The target was a DUF4265 domain-containing protein from Micromonosporaceae.

Target sequence: MHYVHVEAVRWIDEDWPGWVEVHLNEADGTVVSLIDKVPVFDDADRLAPGVEFPVGLEFPCDVLEWARDQVGNRLAVIRLHFSVEDENGRTIFTVGASTLTSRP

The binder, a nanobody, is numbered sequentially along its chain.

Starting sequence: QVQLVESGGGSVQAGGSLRLSCAASGYTSIIKLMGWFRQAPGKEREGVAALGPGDGSTYYADSVKGRFTVSLDNAKNTVYLQMNSLKPEDTALYYCAARRLDRRRLGGLEILKYWGQGTQVTVSA

Predicted complex (target, then binder):
């Protein structure tokens, strides 16, 4: 299972079950805004009332393709789990491979 | 525009069961949360049970875990609340709720909140 590093940056709505804005950084420097329910992002119970942002999170994804940029840095084309989308409806992003981790 | 229609409320003795239904119409393919809130007299409205259509998530208040089950029939755009082992403290007006993410014209997303009219559940000792 692959995970991409993301950061929760603010509450959107604290009404139950809670809604948070999360940032994902694409390899080209684009900062992607993702908004969904707290439990979608927070499998490690790190988002509690009063927490100081940003909060680093690991979000599950599928790696669709590995690539390299012009300088030779490794990139990954990833699909986010749980149907999480950006403001344009995208679920597929290009990230630096260094932002990914693997878990058994 | 999302419209929500509840049914299934009523009176039952403690220990009994009820099943609430909520049919949704309108822009249902963009709904990110469907579920149930309740409000007892003199209290604030509280979340009871909800699910995320399309993401497989479910959410329950601690007071109902193990007794209530939320489910979705995607073909009918209908969310259900199965309420078992009912207690007098479950007495409340139960509201179907939906949350939709909407694109702001200048970028970003906002949460739009939709409510049904509510259906009364009364549990007698």
């Amino acid at each position: 299972m692959h995970y991409v590093h993301v950061e929760a940056v603010r509450w959107i709505d604290e009404d139950w079950p809670g809604w948070v804005e999360v940032h994902l950084n694409e390899a080209d420097g684009t900062v992607v805004s993702l908004i969904d329910k707290v439990p979608v992002f927070d499998d490690a119970d790190r988002l509690a009332p009063g927490v100081e942002f940003p909060v680093g999170l690991e979000f599950p994804c599928d790696v669709l393709e590995w690539a390299r940029d012009q300088v030779g840095n490794r990139l990954a084309v990833i699909r986010l789990h749980f149907s999480v989308e950006d403001e344009n409806g995208r679920t597929i992003f290009t990230v630096g491979a260094s932002t990914l981790t693997s878990r058994p | 525009q999302v419209q929500l229609v509840e049914s299934g409320g009523g009176s039952v003795q403690a220990g009994g069961s009820l099943r609430l239904s909520c049919a949704a119409s309108g822009y249902t393919s963009i709904i990110k949360l469907m579920g149930w809130f309740r409000q007892a007299p003199g209290k604030e409205r509280e979340g009871v049970a909800a699910l995320g259509p399309g993401d497989g998530s479910t959410y329950y208040a601690d007071s109902v875990k193990g007794r209530f089950t939320v489910s979705l029939d995607n073909a009918k755009n209908t969310v259900y609340l199965q309420m078992n082992s009912l207690k007098p403290e479950d007495t409340a007006l139960y509201y179907c709720a939906a949350r939709r993410l909407d694109r702001r014209r200048l970028g970003g997303l906002e949460i739009l909140k939709y409510w049904g009219q509510g259906t009364q559940v009364t549990v007698s000792a």

The target's site combined exposed nonpolar side chains, including Trp16, Pro17, Trp19 and Ile35, with a largely acidic border of Asp13, Asp15, Asp36, Glu85 and Glu87, interrupted by Lys37. All structures and binding effects described here were inferred by computation, not observed. Each step was compared with the baseline, the best design up to that point.

## Step 1: CDR1 and CDR2

The pair p.Leu33Trp/p.Ser57Asp was strongly disfavored by the calculation, and no reliable pose emerged. Binder Leu33 had nestled against target Pro17, Trp19 and Lys37, whereas Ser57 only grazed that lysine. An indole may have been too large for the leucine's place, although the substitutions were not separated.

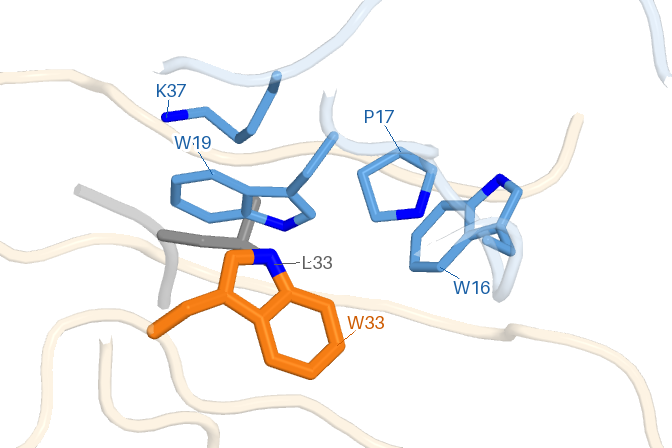
The substitution p.Leu33Trp near target Trp16, Pro17, Trp19 and Lys37, with the old side chain gray, the new one orange and target residues blue. Dashes in these pictures mark polar contacts in a single prediction; the text goes by what most predictions agree on, which may be fewer bonds.

## Step 2: CDR2 and CDR3

Predicted affinity was lower with p.Ala50Val/p.Gly52Tyr/p.Gly108Tyr. Binder Val50 added target Pro17 to the alanine's Trp16 contact, and Tyr52 reached target Pro17, Trp19 and Lys37; Tyr108 found no lasting partner. The pose shifted, however. Binder Arg99 gained polar bonds, but Lys32 lost its bonds to target Asp36 and the Lys37 backbone, and Leu33 left target Trp19. The added bulk seemed to displace existing contacts.

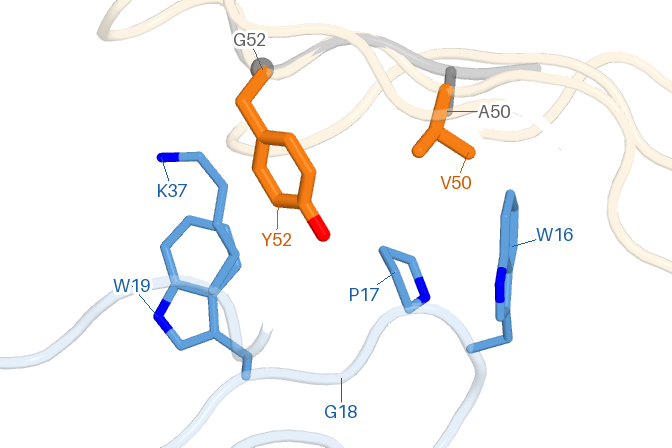
The substitutions p.Gly52Tyr/p.Ala50Val near target Trp16, Pro17, Trp19 and Lys37, with the old binder overlaid on the new pose.

## Step 3: CDR2 and CDR3

With p.Asp55Tyr/p.Arg103Asn/p.Gly107Arg, predicted affinity was far lower and the binder could not be placed with confidence. Binder Asp55 had formed a salt bridge with target Lys37, and Arg103 had rested on target Glu87. Losing the bridge may have mattered, as may replacing the flexible Gly107, which had no steady contact.

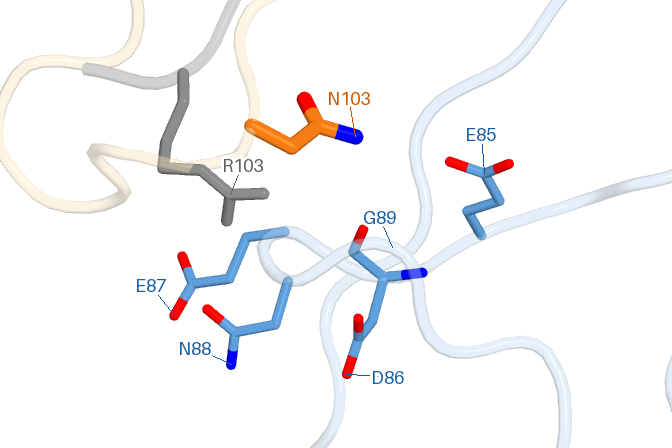
The substitution p.Arg103Asn near target Glu85, Asp86 and Glu87, overlaid on the earlier pose.

## Step 4: CDR3

The calculation strongly disfavored p.Arg103Ser/p.Gly107His/p.Ile111Asn, leaving the pose uncertain. Binder Ile111 had lain against target Ile12 and Trp19, a nonpolar surface that would poorly repay the burial of an amide. This was one plausible cause among the three substitutions.

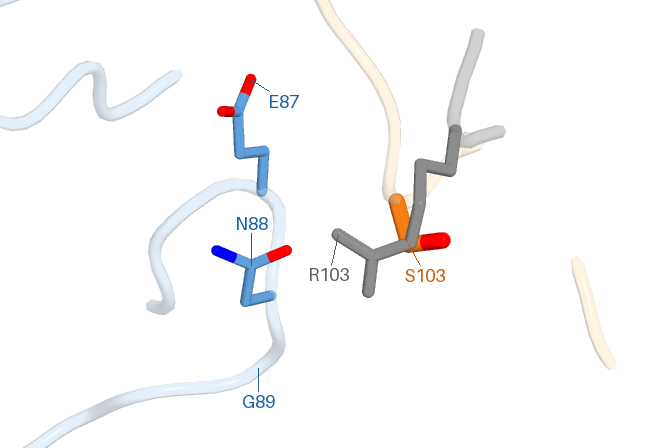
The substitution p.Arg103Ser near target Glu87, Asn88 and Gly89.

## Step 5: CDR1 and CDR3

The pair p.Lys32Asp/p.Arg103Ser left predicted affinity about the same. Binder Asp32 still touched target Trp19 but lacked the lysine's bonds to Asp36 and the Lys37 backbone, and Ser103 fell out of contact. In possible compensation, binder Arg99 gained a salt bridge to target Asp13 and hydrogen bonds to the Asp15 and Trp16 backbone. Tolerance of Ser103 here pointed to positions 107 or 111 in step 4.

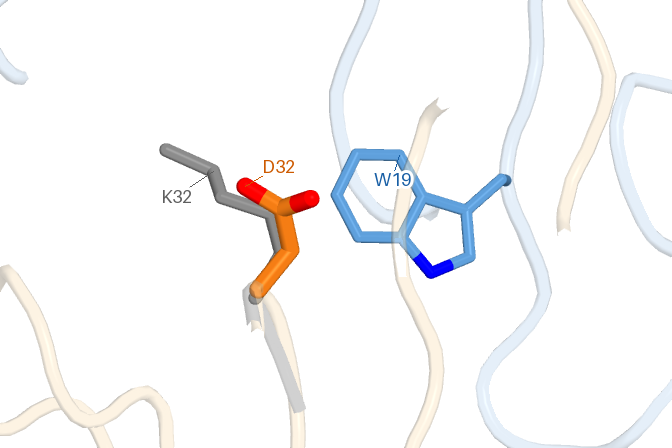
The substitution p.Lys32Asp beside target Trp19, with the old binder overlaid on the new pose.

## Step 6: CDR1 and CDR3

Predicted affinity was much lower for p.Lys32Tyr/p.Arg103Tyr/p.Ile111Tyr, which yielded no dependable complex. All three original binder residues had touched the target, at Trp19, Glu87 and Ile12 among others. The rings may have crowded these sites, and two positive charges facing an acidic surface were also removed.

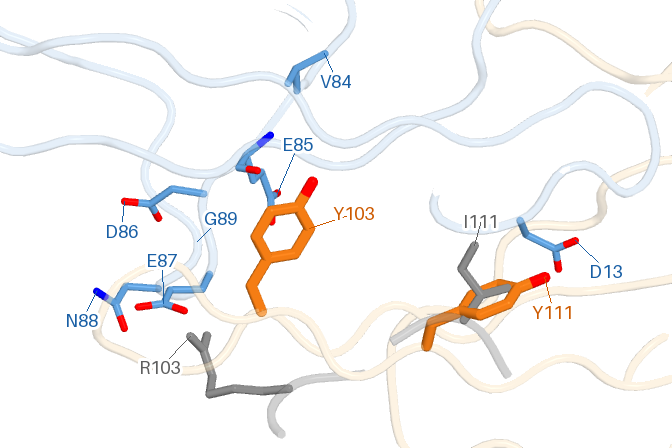
The substitutions p.Arg103Tyr/p.Ile111Tyr near target Asp13, Glu85 and Glu87, overlaid on the earlier pose.

## Step 7: CDR1, CDR2 and CDR3

The combination p.Leu33Ile/p.Ala50Asp/p.Arg103Phe was heavily disfavored by the calculation, without a credible pose. Binder Ala50 had sat against target Trp16, where a buried carboxylate would probably be costly. Different branching at binder position 33, beside target Pro17 and Trp19, or the phenylalanine could also have contributed.

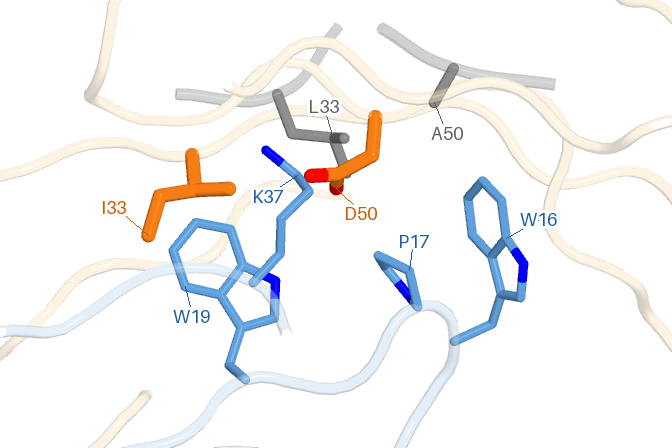
The substitutions p.Ala50Asp/p.Leu33Ile near target Trp16, Pro17, Trp19 and Lys37.

## Step 8: CDR1 and CDR3

For p.Lys32Trp/p.Gly108Thr, predicted affinity was far lower and the placement unresolved. Tryptophan could not reproduce the salt bridge from binder Lys32 to target Asp36. Since the small Asp32 had been tolerated without that bridge, bulk seemed a likelier problem, though an effect of Thr108 on the binder's loop remained possible.

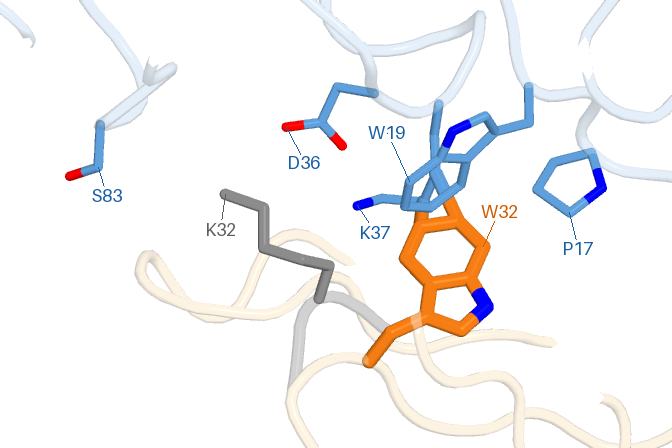
The substitution p.Lys32Trp near target Trp19, Asp36 and Lys37.

## Step 9: CDR2 and CDR3

The calculation favored p.Gly52Asp/p.Leu109Arg, which became the baseline. Binder Asp52 took over the salt bridge to target Lys37 from Asp55, despite lying near the like-charged target Asp36. Binder Arg109 kept the leucine's contact with target Ile35 and paired with Glu87. Either new charge pair might have accounted for the gain.

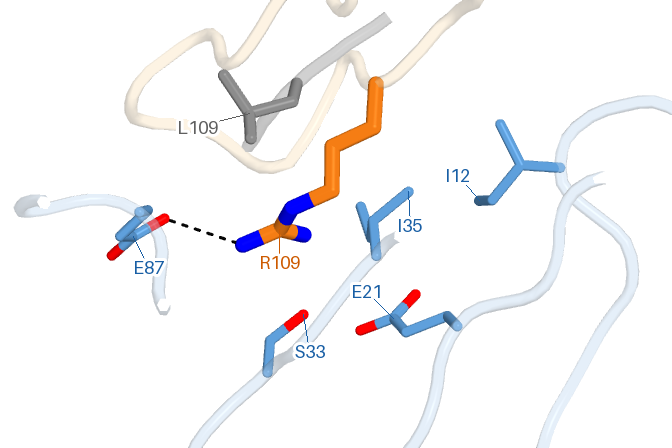
The substitution p.Leu109Arg near target Ile35 and Glu87, with the old binder overlaid on the new pose.

## Step 10: CDR2

The pair p.Asp55Gln/p.Tyr59Asp lowered predicted affinity. Binder Gln55 gained hydrogen bonds to target Asp36 and the Phe82 backbone. Binder Asp59 still touched target Trp16 and Pro39 but lost the tyrosine's contact with Lys37. Giving up the ring on this largely nonpolar patch probably outweighed the new bonds.

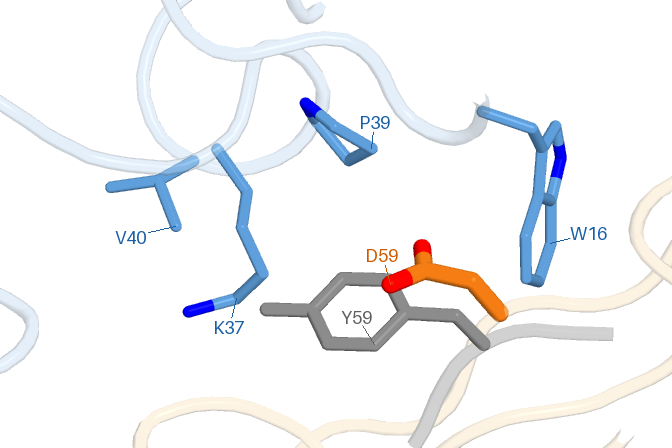
The substitution p.Tyr59Asp near target Trp16, Lys37 and Pro39.

## Step 11: CDR3

The calculation was essentially indifferent to p.Arg103Lys/p.Leu106Ser. In this baseline, binder Arg103 touched target Glu87 and hydrogen-bonded to the Glu85 and Asp86 backbone. Lys103 kept none of this, suggesting that those contacts added little. Binder position 106 had no steady contact in either form.

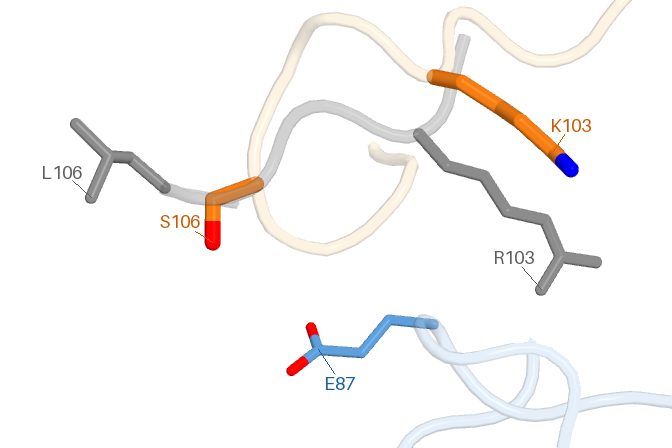
The substitutions p.Arg103Lys/p.Leu106Ser with target Glu87, the old binder overlaid on the new pose.

## Step 12: CDR2 and CDR3

Predicted affinity hardly moved with p.Asp55Thr/p.Arg103Lys. Binder Thr55, like the aspartate, only brushed target Phe82 and Ser83. Binder Lys103 this time formed a salt bridge with target Glu85 in place of the arginine's contacts, with no evident net benefit.

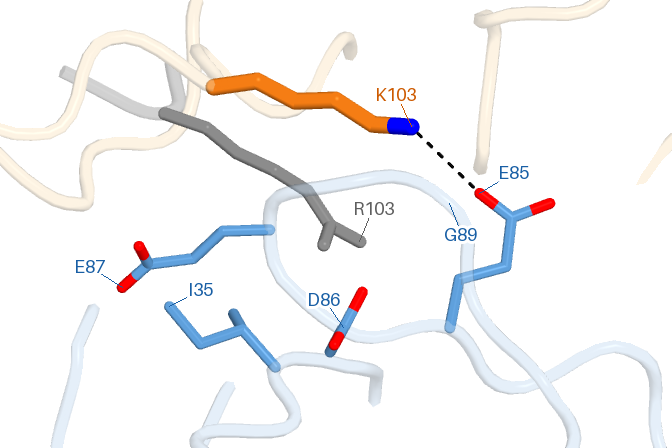
The substitution p.Arg103Lys near target Glu85, Asp86 and Glu87.

## Step 13: CDR3

The single substitution p.Arg109Asn gave higher predicted affinity and was carried forward. Binder Asn109 retained contact with target Ile35 but gave up the Glu87 salt bridge, while binder Arg103 gained hydrogen bonds to the side chain and backbone of target Ser33. The shorter residue may have made room for Arg103. The bridge's dispensability also hinted that Asp52 had mattered more in step 9.

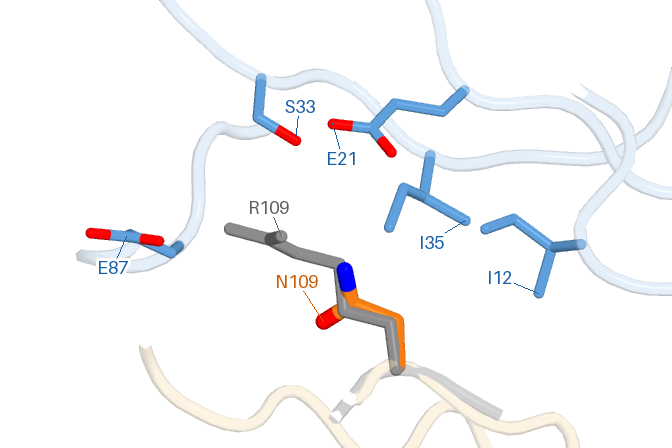
The substitution p.Arg109Asn near target Ser33, Ile35 and Glu87.

## Step 14: CDR1, CDR2 and CDR3

The set p.Lys32Arg/p.Asp55Thr/p.Arg100Glu was neither favored nor disfavored by the calculation. Binder Arg32 reproduced the lysine's contacts with target Trp19, Asp36 and Lys37, Thr55 remained marginal, and Glu100 had no steady partner. Binder Leu33 slipped off target Trp19 without apparent net cost.

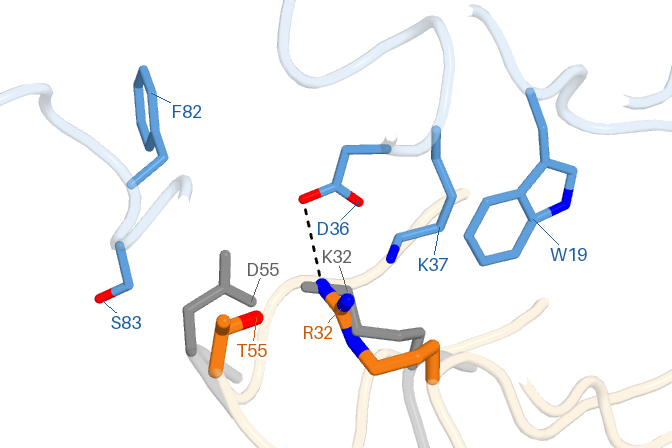
The substitutions p.Lys32Arg/p.Asp55Thr near target Trp19, Asp36, Lys37 and Ser83.

## Step 15: CDR1 and CDR3

Predicted affinity was higher with p.Met34Leu/p.Leu101Val/p.Arg104Thr, which became the baseline. Binder Val101 touched target Ile35 as the leucine had, and positions 34 and 104 made no steady contact, so local contacts did not explain the gain. Elsewhere, binder Lys32 and Asp52 acquired hydrogen bonds to target Ser83, perhaps through subtle resettling of the loops.

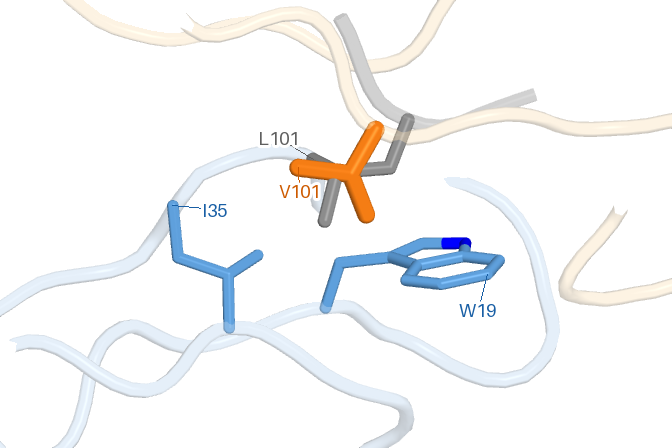
The substitution p.Leu101Val near target Trp19 and Ile35.

## Step 16: CDR1

With p.Ile30Arg, predicted affinity was effectively unchanged. Binder Arg30 turned a glancing contact with target Glu85 into a salt bridge, but Lys32 and Asp52 lost their hydrogen bonds to the target Ser83 side chain. The gain and loss may have canceled.

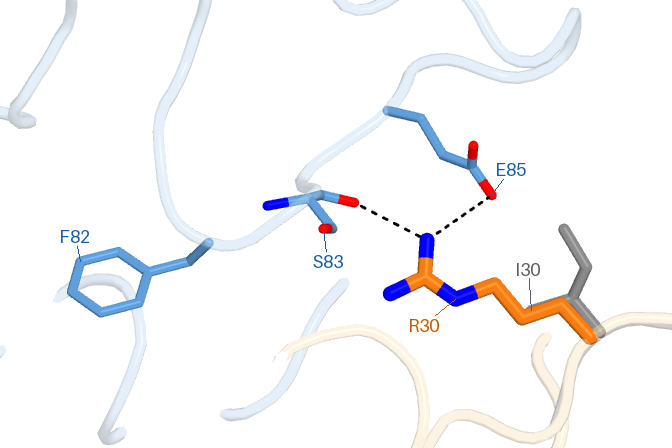
The substitution p.Ile30Arg near target Phe82, Ser83 and Glu85.

## The resulting design

The best design was that of step 15, carrying p.Met34Leu/p.Gly52Asp/p.Leu101Val/p.Arg104Thr/p.Leu109Asn relative to the start. Its predicted affinity was far higher, and its interface was modelled with confidence.

Final sequence: QVQLVESGGGSVQAGGSLRLSCAASGYTSIIKLLGWFRQAPGKEREGVAALDPGDGSTYYADSVKGRFTVSLDNAKNTVYLQMNSLKPEDTALYYCAARRVDRTRLGGNEILKYWGQGTQVTVSA

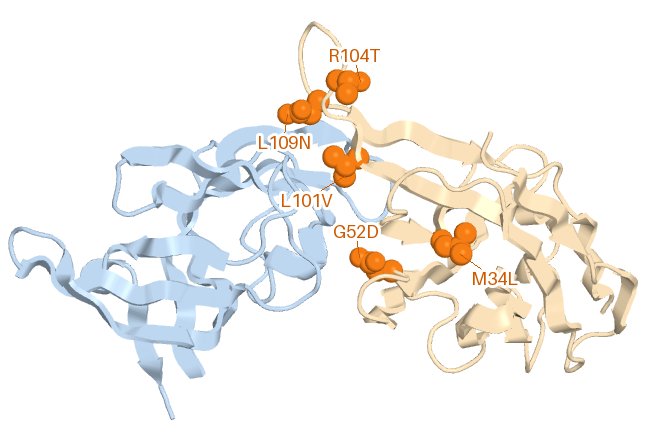
The whole final complex, with the target pale blue, the binder pale orange and side chains differing from the start as orange spheres.

The predictions favored a closely fitted nonpolar center. Binder Leu33 and Ile111 lay against target Trp19, while Phe37, a small Ala50 and an aromatic Tyr59 covered target Trp16. Compact Val101 and Asn109 sufficed at target Ile35.

Around this center, the favored design placed an acid at binder position 52 against target Lys37, and a long basic residue at 32 against target Asp36, although the latter was not indispensable. Binder Arg99 and Lys113 met the target's Asp13 and Asp15 edge. Hydrogen bonds to target Ser33 from binder Arg103, and to target Ser83 from binder Lys32, Asp52 and Asp55, accompanied the later gains, whereas salt bridges to target Glu85 or Glu87 brought no demonstrable advantage.

The predictions argued against new aromatic bulk at binder positions 32, 33, 52 and 111, and against polar or charged replacements at 50, 59 and 111. These cautions remained inferences, since each such substitution was made alongside others.